Biochemist: The target is a bacterial DUF1273 domain-containing protein, and the binder is a nanobody, numbered sequentially along its chain.

Target: MSVCTFFGHRDCPSSIKPNLKQALIHLIDAQSVDTFYVGNHGAFDAMVRSTLAELMQDYPHIRCAVVLAYLPTKKLAYPFPSLLPDGIEAAPKRFAISYRNKWMLKQSHFVVTYITHDWGGAAQFASLAKKQKKTVLNLTK

Starting nanobody: QVQLQESGGGLVQAGGSLRLSCAASGSDLSFVSYGWYRQAPGKQREFVAISLPDYAGVAGSVKGRFTISRDNAKNTVYLQMNSLEPEDTAVYYCNVVANRQAYWGQGTQVTVSA

Co-folded model of the target and the binder:
């Protein structure tokens, strides 16, 4: 049983969705990935959430969660549950996103990314995933 | 049903090259994903490379040394392995993911001597 998480730049084009879907199907069927943690910011995270919602129809055994950095002030309408990482309430608010990302990475065996440049939080966590010897699939080609 | 045949394994000295092939039999497989995996003695099977219709990637431990490619006309996926090291010694398996199933080959032995 394996866990997959995601880091991607905020300007991810919609054209990568077919590759994203095929990569996730491969991870489910060939690698027995059954748990997916995705964030709630930017175009890549939105595409992942949409793609996972589609896959849950074909793979009812997979578990998906939106991982939040902050308690929501409004009702959320995601297609699957959300959660806050253990201990995030003790982190300073300005570091909550980094804490959330570290938690997601700690849980994961596989990381699917959309990284086109080496700056920014997503690129930093994709680099950290490689240093931790996670399996990283970067969909930029 | 998809049946897979790996070939191209063998014994090679460190620094050498091998090209593995995996021929898939069955229906039109233009839109499937292929994978290469390896298993060394006493270790778990590990990811090596993936080929999607419009994307190819390799594991970080083999980046710059291994390349995956496919020939849809022949339903065949290849793994080009350059700059081989003794730690690359393993049984190499190919797979196809199609119709919500993974199909696996029987594997081909690659042995890299110092």
């Amino acid at each position: 049983m394996s866990v997959c998480t995601f880091f991607g730049h905020r300007d991810c084009p919609s054209s990568i969705k077919p590759n994203l879907k095929q990569a996730l199907i491969h991870l489910i069927d060939a690698q027995s990935v059954d748990t997916f943690y995705v964030g709630n910011h930017g175009a890549f995270d939105a595409m992942v959430r949409s793609t996972l919602a589609e896959l849950m129809q074909d793979y009812p055994h997979i578990r998906c969660a939106v991982v939040l950095a902050y308690l929501p002030t409004k009702k959320l309408a995601y297609p699957f549950p959300s959660l806050l990482p253990d201990g995030i309430e003790a982190a300073p608010k300005r570091f909550a996103i980094s804490y959330r990302n570290k938690w997601m990475l700690k849980q994961s065996h596989f990381v699917v990314t959309y990284i086109t440049h080496d700056w920014g939080g997503a690129a930093q966590f994709a680099s950290l995933a490689k240093k931790q010897k996670k399996t990283v699939l970067n969909l930029t080609k | 049903q998809v049946q897979l045949q790996e070939s191209g394994g063998g014994l090679v000295q460190a620094g050498g090259s091998l090209r593995l092939s995996c021929a898939a039999s069955g229906s039109d497989l233009s839109f499937v994903s292929y994978g290469w995996y390896r298993q060394a003695p006493g270790k778990q099977r590990e990811f090596v490379a993936i080929s999607l219709p419009d994307y190819a990637g390799v594991a970080g431990s083999v980046k710059g040394r291994f390349t995956i490619s496919r020939d849809n006309a022949k339903n065949t996926v290849y793994l080009q392995m350059n700059s081989l090291e003794p730690e690359d010694t393993a049984v190499y398996y190919c797979n196809v993911v199609a119709n919500r199933q993974a199909y696996w080959g029987q594997g081909t032995q690659v042995t890299v001597s110092a």

What does the site look like?

Structural biologist: It is largely helical, including target Asn19, Gln22, His26, Asp29 and Ala30, along with Asp58, Tyr59 and a strand and loop running from Thr135 to Lys141. All structures and binding effects here are computed by a model rather than measured.

Biochemist: Call the best design so far the template. What does Y55S do in CDR2?

Structural biologist: It is predicted to impair binding. Binder Tyr55 lies against target Asn138, Leu139 and Lys141 and hydrogen-bonds to the Asn138 backbone. Serine only grazes target Asn19 and Leu139, so it is probably too small to cover this patch.

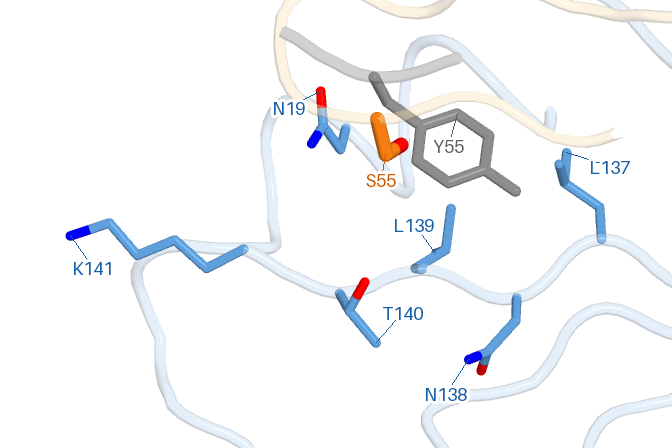
Y55S near target Asn138, Leu139 and Lys141, with the old side chain gray, the new one orange and target residues blue. Each close-up shows one of several predicted models, with close polar atoms joined by dashes; the discussion ignores those that don't recur across predictions.

Biochemist: And P53V, in the same loop?

Structural biologist: Predicted affinity increases, and this becomes the template. Proline rests against target Gln22, whereas valine hydrogen-bonds to it through the backbone. Replacing proline frees a backbone NH, which may explain the gain. Binder Ser33 also picks up contact with that glutamine.

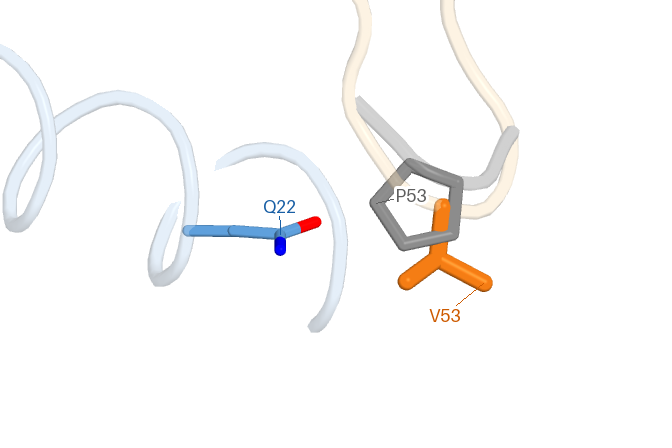
P53V beside target Gln22.

Biochemist: What about I50H, also in CDR2?

Structural biologist: It ranks far worse. Binder Ile50 sits against target His26, and with histidine there the model cannot place the nanobody reliably. A polar ring may be a poor substitute for that aliphatic contact.

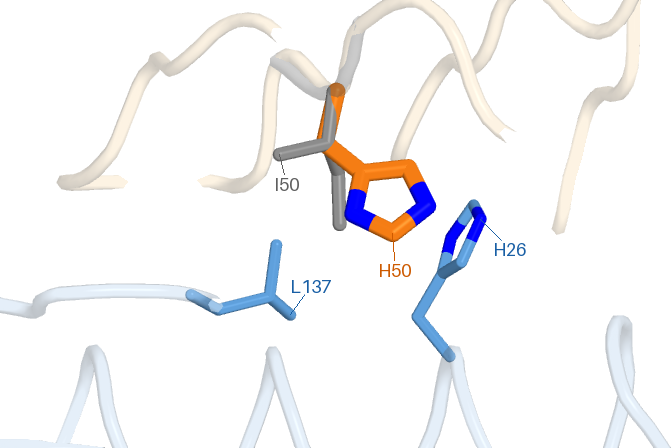
I50H overlaid on the template's pose, near target His26 and Leu137.

Biochemist: How does S33Y fare in CDR1?

Structural biologist: Predicted affinity decreases sharply. Binder Ser33 hydrogen-bonds to target His26 and touches Gln22. The variant has no dependable pose, but I suspect tyrosine is too large for the space.

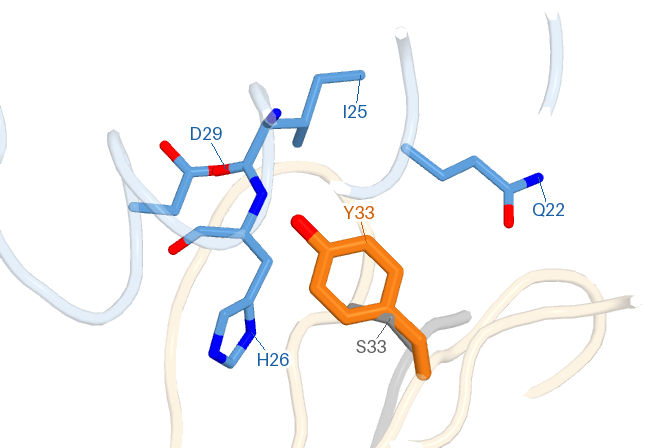
S33Y among target Gln22, Ile25, His26 and Asp29.

Biochemist: And F31K/G35I, both in CDR1?

Structural biologist: That variant is far less likely to bind, by the model. In the template, the backbone of binder Phe31 bonds to target Gln22, and binder Gly35 just brushes target His26. Isoleucine might crowd the histidine, but no clear complex emerges, and either change could be responsible.

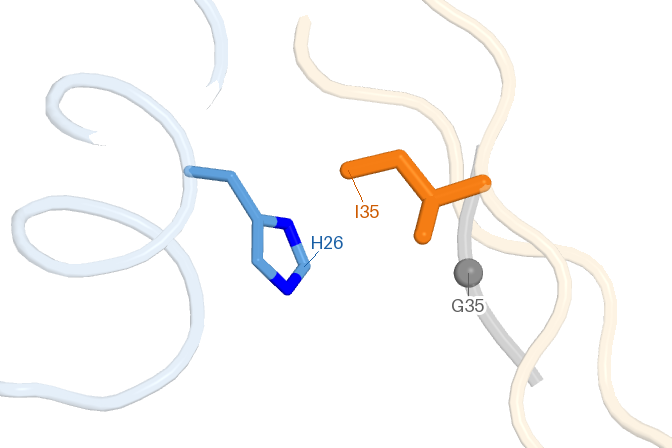
G35I beside target His26.

Biochemist: What happens with S33K/D54E/A102V, one change in each CDR?

Structural biologist: It is predicted to diminish binding greatly, leaving the placement uncertain. Binder Asp54 only skims target Asn19 and Lys141, while binder Ala102 nestles against target Asp29 and Ala30. Lysine at 33 may crowd target His26, as I suspect tyrosine does, though its effect isn't isolated.

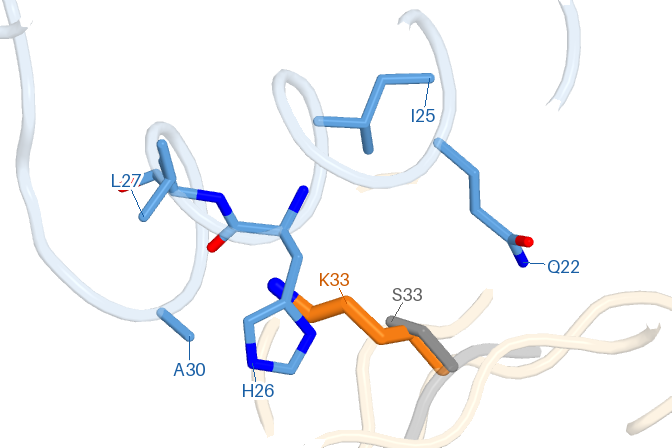
S33K overlaid on the template's pose, near target Gln22, His26 and Ala30.

Biochemist: How about Y34M/D54T?

Structural biologist: It ranks worse. Binder Thr54 gains a hydrogen bond to target Asn19, but Met34 in CDR1 loses tyrosine's faint touch on target His26. Other contacts shift too: binder Val32 meets target Gln22 and Ile25, while binder Phe31 and Val97 let go of target Gln22 and His26, respectively. The losses may outweigh the gains.

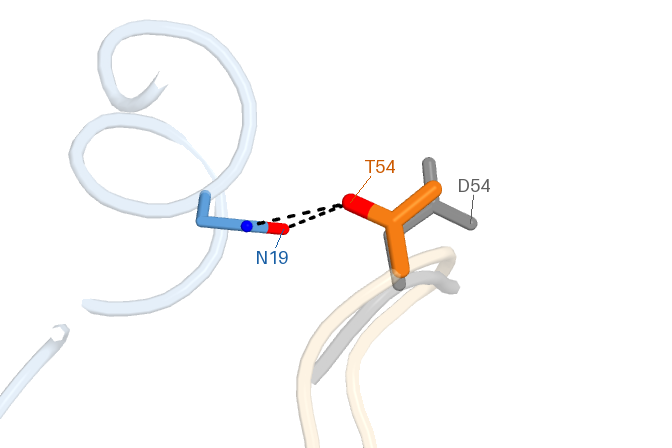
D54T beside target Asn19.

Biochemist: And V32N/V53E/Y55I, across CDR1 and CDR2?

Structural biologist: The combination is predicted to boost binding and becomes the template. Where valine hardly reaches target Gln22, binder Asn32 hydrogen-bonds to its backbone and lies against both it and target Ile25, although binder Phe31 loses its bond. Binder Glu53 keeps valine's backbone bond to target Gln22. Binder Ile55 gives up the bond to target Asn138 but still covers Asn19 and Leu139, perhaps supplying bulk that serine lacks. No single change can take the credit.

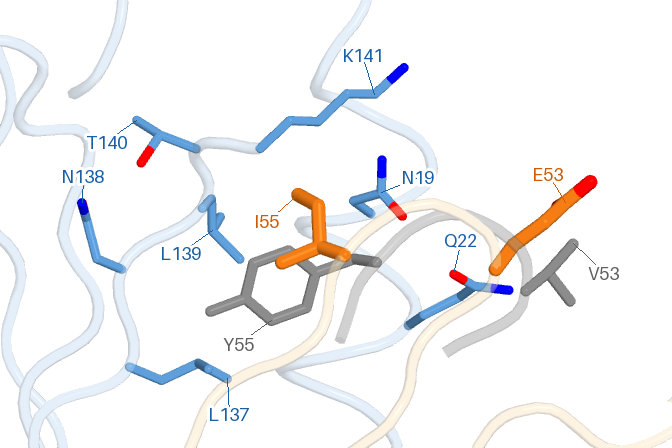
Y55I and V53E near target Asn19, Gln22, Asn138 and Leu139.

Biochemist: What does L52D do in CDR2?

Structural biologist: It is predicted to impair binding severely. Binder Leu52 fits against target Asn19, Gln22 and Ala23. Aspartate yields no trustworthy complex, plausibly because it removes hydrophobic surface and puts a charge where shedding water is costly.

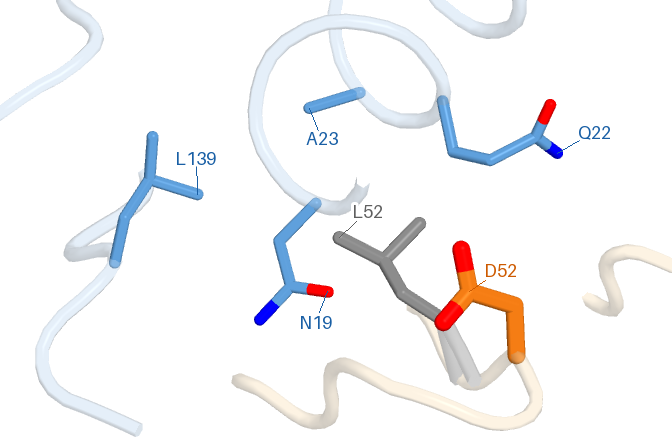
L52D among target Asn19, Gln22, Ala23 and Leu139.

Biochemist: And D54N/R100F/Q101H?

Structural biologist: This variant ranks far worse, with no settled pose. In CDR3, Arg100 forms a salt bridge with target Asp58, bonds to its backbone and leans on target Tyr59. Phenylalanine cannot supply those polar contacts, a likely cost. But binder Asp54, which now contacts target Asn19 and Lys141, changes too, as does binder Gln101, which grazes target Asp29.

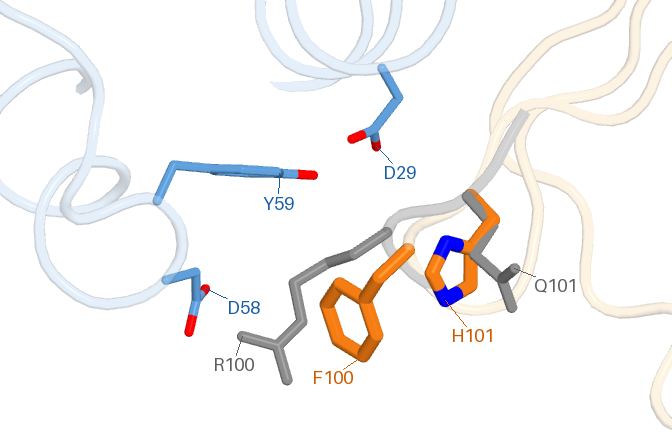
R100F and Q101H overlaid on the template's pose, near target Asp29, Asp58 and Tyr59.

Biochemist: What about N32Q/I50R/N95D?

Structural biologist: Predicted affinity decreases steeply, and the geometry is unresolved. Glutamine may overshoot binder Asn32's bond to target Gln22. Arginine brings charge to where binder Ile50 meets target His26 and Leu137, and aspartate adds another where CDR3's Asn95 lightly touches target His26 and Ala30. Any of these could contribute.

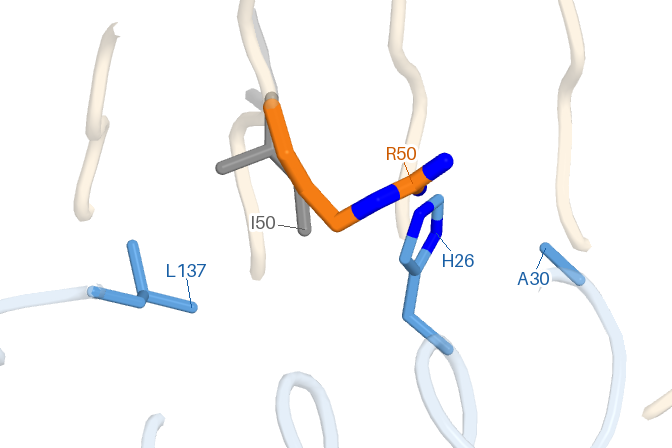
I50R overlaid on the template's pose, near target His26, Ala30 and Leu137.

Biochemist: How does L52V/R100Y/A102P compare?

Structural biologist: By the model, it is much less likely to bind. It shortens binder Leu52 at the target helix, removes the salt bridge to target Asp58 and puts a rigid proline by target Ala30. Without a credible pose or separate variants, I can't apportion the loss.

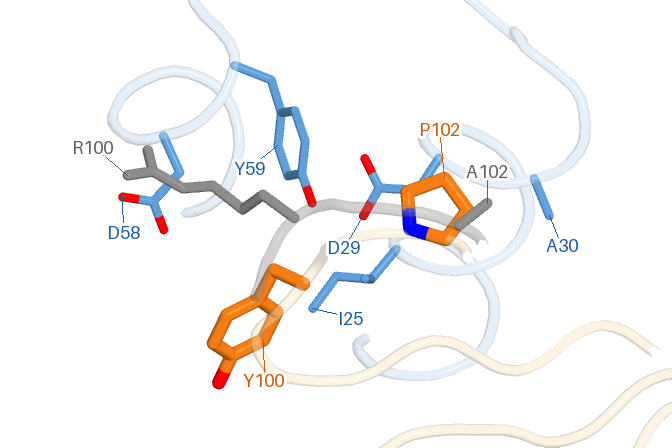
R100Y and A102P overlaid on the template's pose, near target Ala30, Asp58 and Tyr59.

Biochemist: And A102G alone, in CDR3?

Structural biologist: It ranks far worse, and the nanobody no longer docks convincingly. Alanine's methyl group rests on target Ala30. That small contact hardly explains so large a drop, though glycine may also loosen the loop.

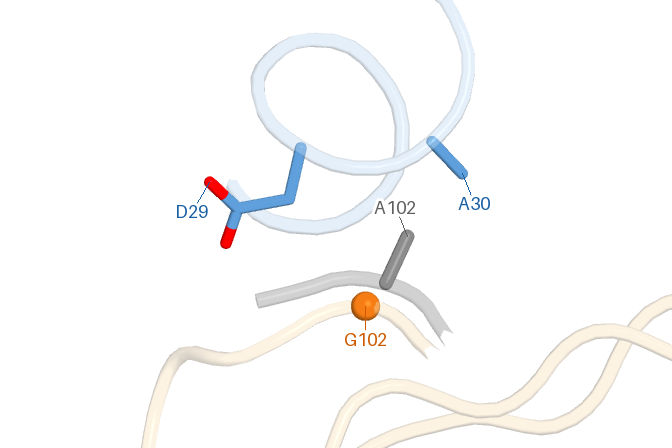
A102G overlaid on the template's pose, beside target Asp29 and Ala30.

Biochemist: What of G35L/R100S?

Structural biologist: The pair is predicted to diminish binding greatly, with no reliable arrangement. Serine cannot replace arginine's salt bridge to target Asp58, and leucine adds bulk where glycine just reaches target His26. Either could matter.

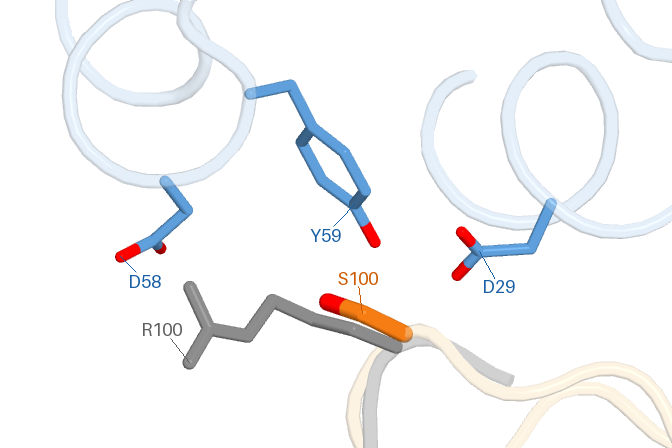
R100S overlaid on the template's pose, near target Asp29, Asp58 and Tyr59.

Biochemist: And S33A/I55Y/V97R?

Structural biologist: Predicted affinity decreases by a wide margin, and the new contacts are uncertain. Alanine lacks the hydroxyl that bonds to target His26, and arginine is much longer than CDR3's Val97, which fits against target His26 and Asp29. Tyrosine at 55 is accommodated by target Leu139 in earlier templates, so I suspect the other changes more.

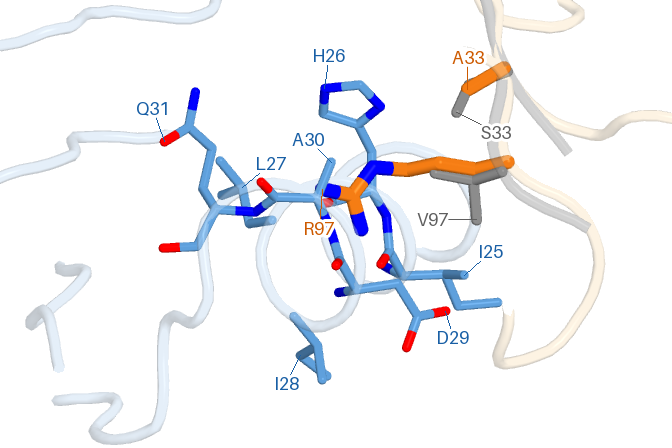
V97R and S33A overlaid on the template's pose, near target His26, Asp29 and Ala30.

Biochemist: What does D54T/G57T do in CDR2?

Structural biologist: It is predicted to improve binding, and both changes are kept. Binder Thr54 loses aspartate's contact with target Lys141 but retains the backbone bond to target Asn19 and adds a side-chain bond. Binder Thr57 bonds to the backbone of target Asn138, where glycine only brushes Leu137. The backbones of binder Glu53 and Ile55 also engage target Asn19, and binder Asn95 bonds to target His26. Since D54T ranks worse alongside Y34M on an earlier template, the accompanying changes seem to matter.

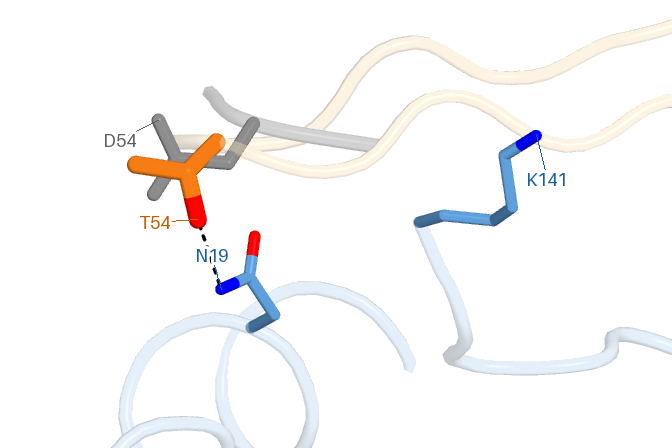
D54T near target Asn19 and Lys141.

Biochemist: Which design is best overall?

Structural biologist: That one, which carries V32N/P53E/D54T/Y55I/G57T and ranks far better than the start, with a confidently predicted interface.

Its sequence is: QVQLQESGGGLVQAGGSLRLSCAASGSDLSFNSYGWYRQAPGKQREFVAISLETIATVAGSVKGRFTISRDNAKNTVYLQMNSLEPEDTAVYYCNVVANRQAYWGQGTQVTVSA

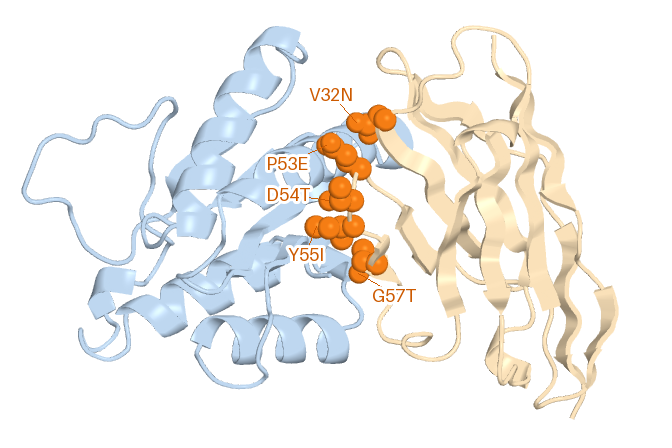
The final complex, with the target pale blue, the binder pale orange and side chains that differ from the start as orange spheres.

Biochemist: So what does this target want from a binder?

Structural biologist: The predictions favor aliphatic side chains against the helix: binder Ile50 at target His26, Leu52 at target Asn19, Gln22 and Ala23, and Ala102 at target Ala30. They also favor a small hydrogen-bonding Ser33 facing target His26. The framework aromatics Tyr37, Phe47 and Trp104 add contacts but are never varied.

Around that core, the model prefers a non-proline residue at binder position 53, bonding through its backbone to target Gln22. Combined changes suggest polar Asn32, Thr54 and Thr57 for target Gln22, Asn19 and Asn138, respectively, and Arg100 for target Asp58. Binder position 55 seems to need hydrophobic bulk over target Leu139. The predictions argue against histidine at 50, aspartate at 52, glycine at 102 and large residues at 33, and less certainly against charge at 50 or added bulk at 35 and 97.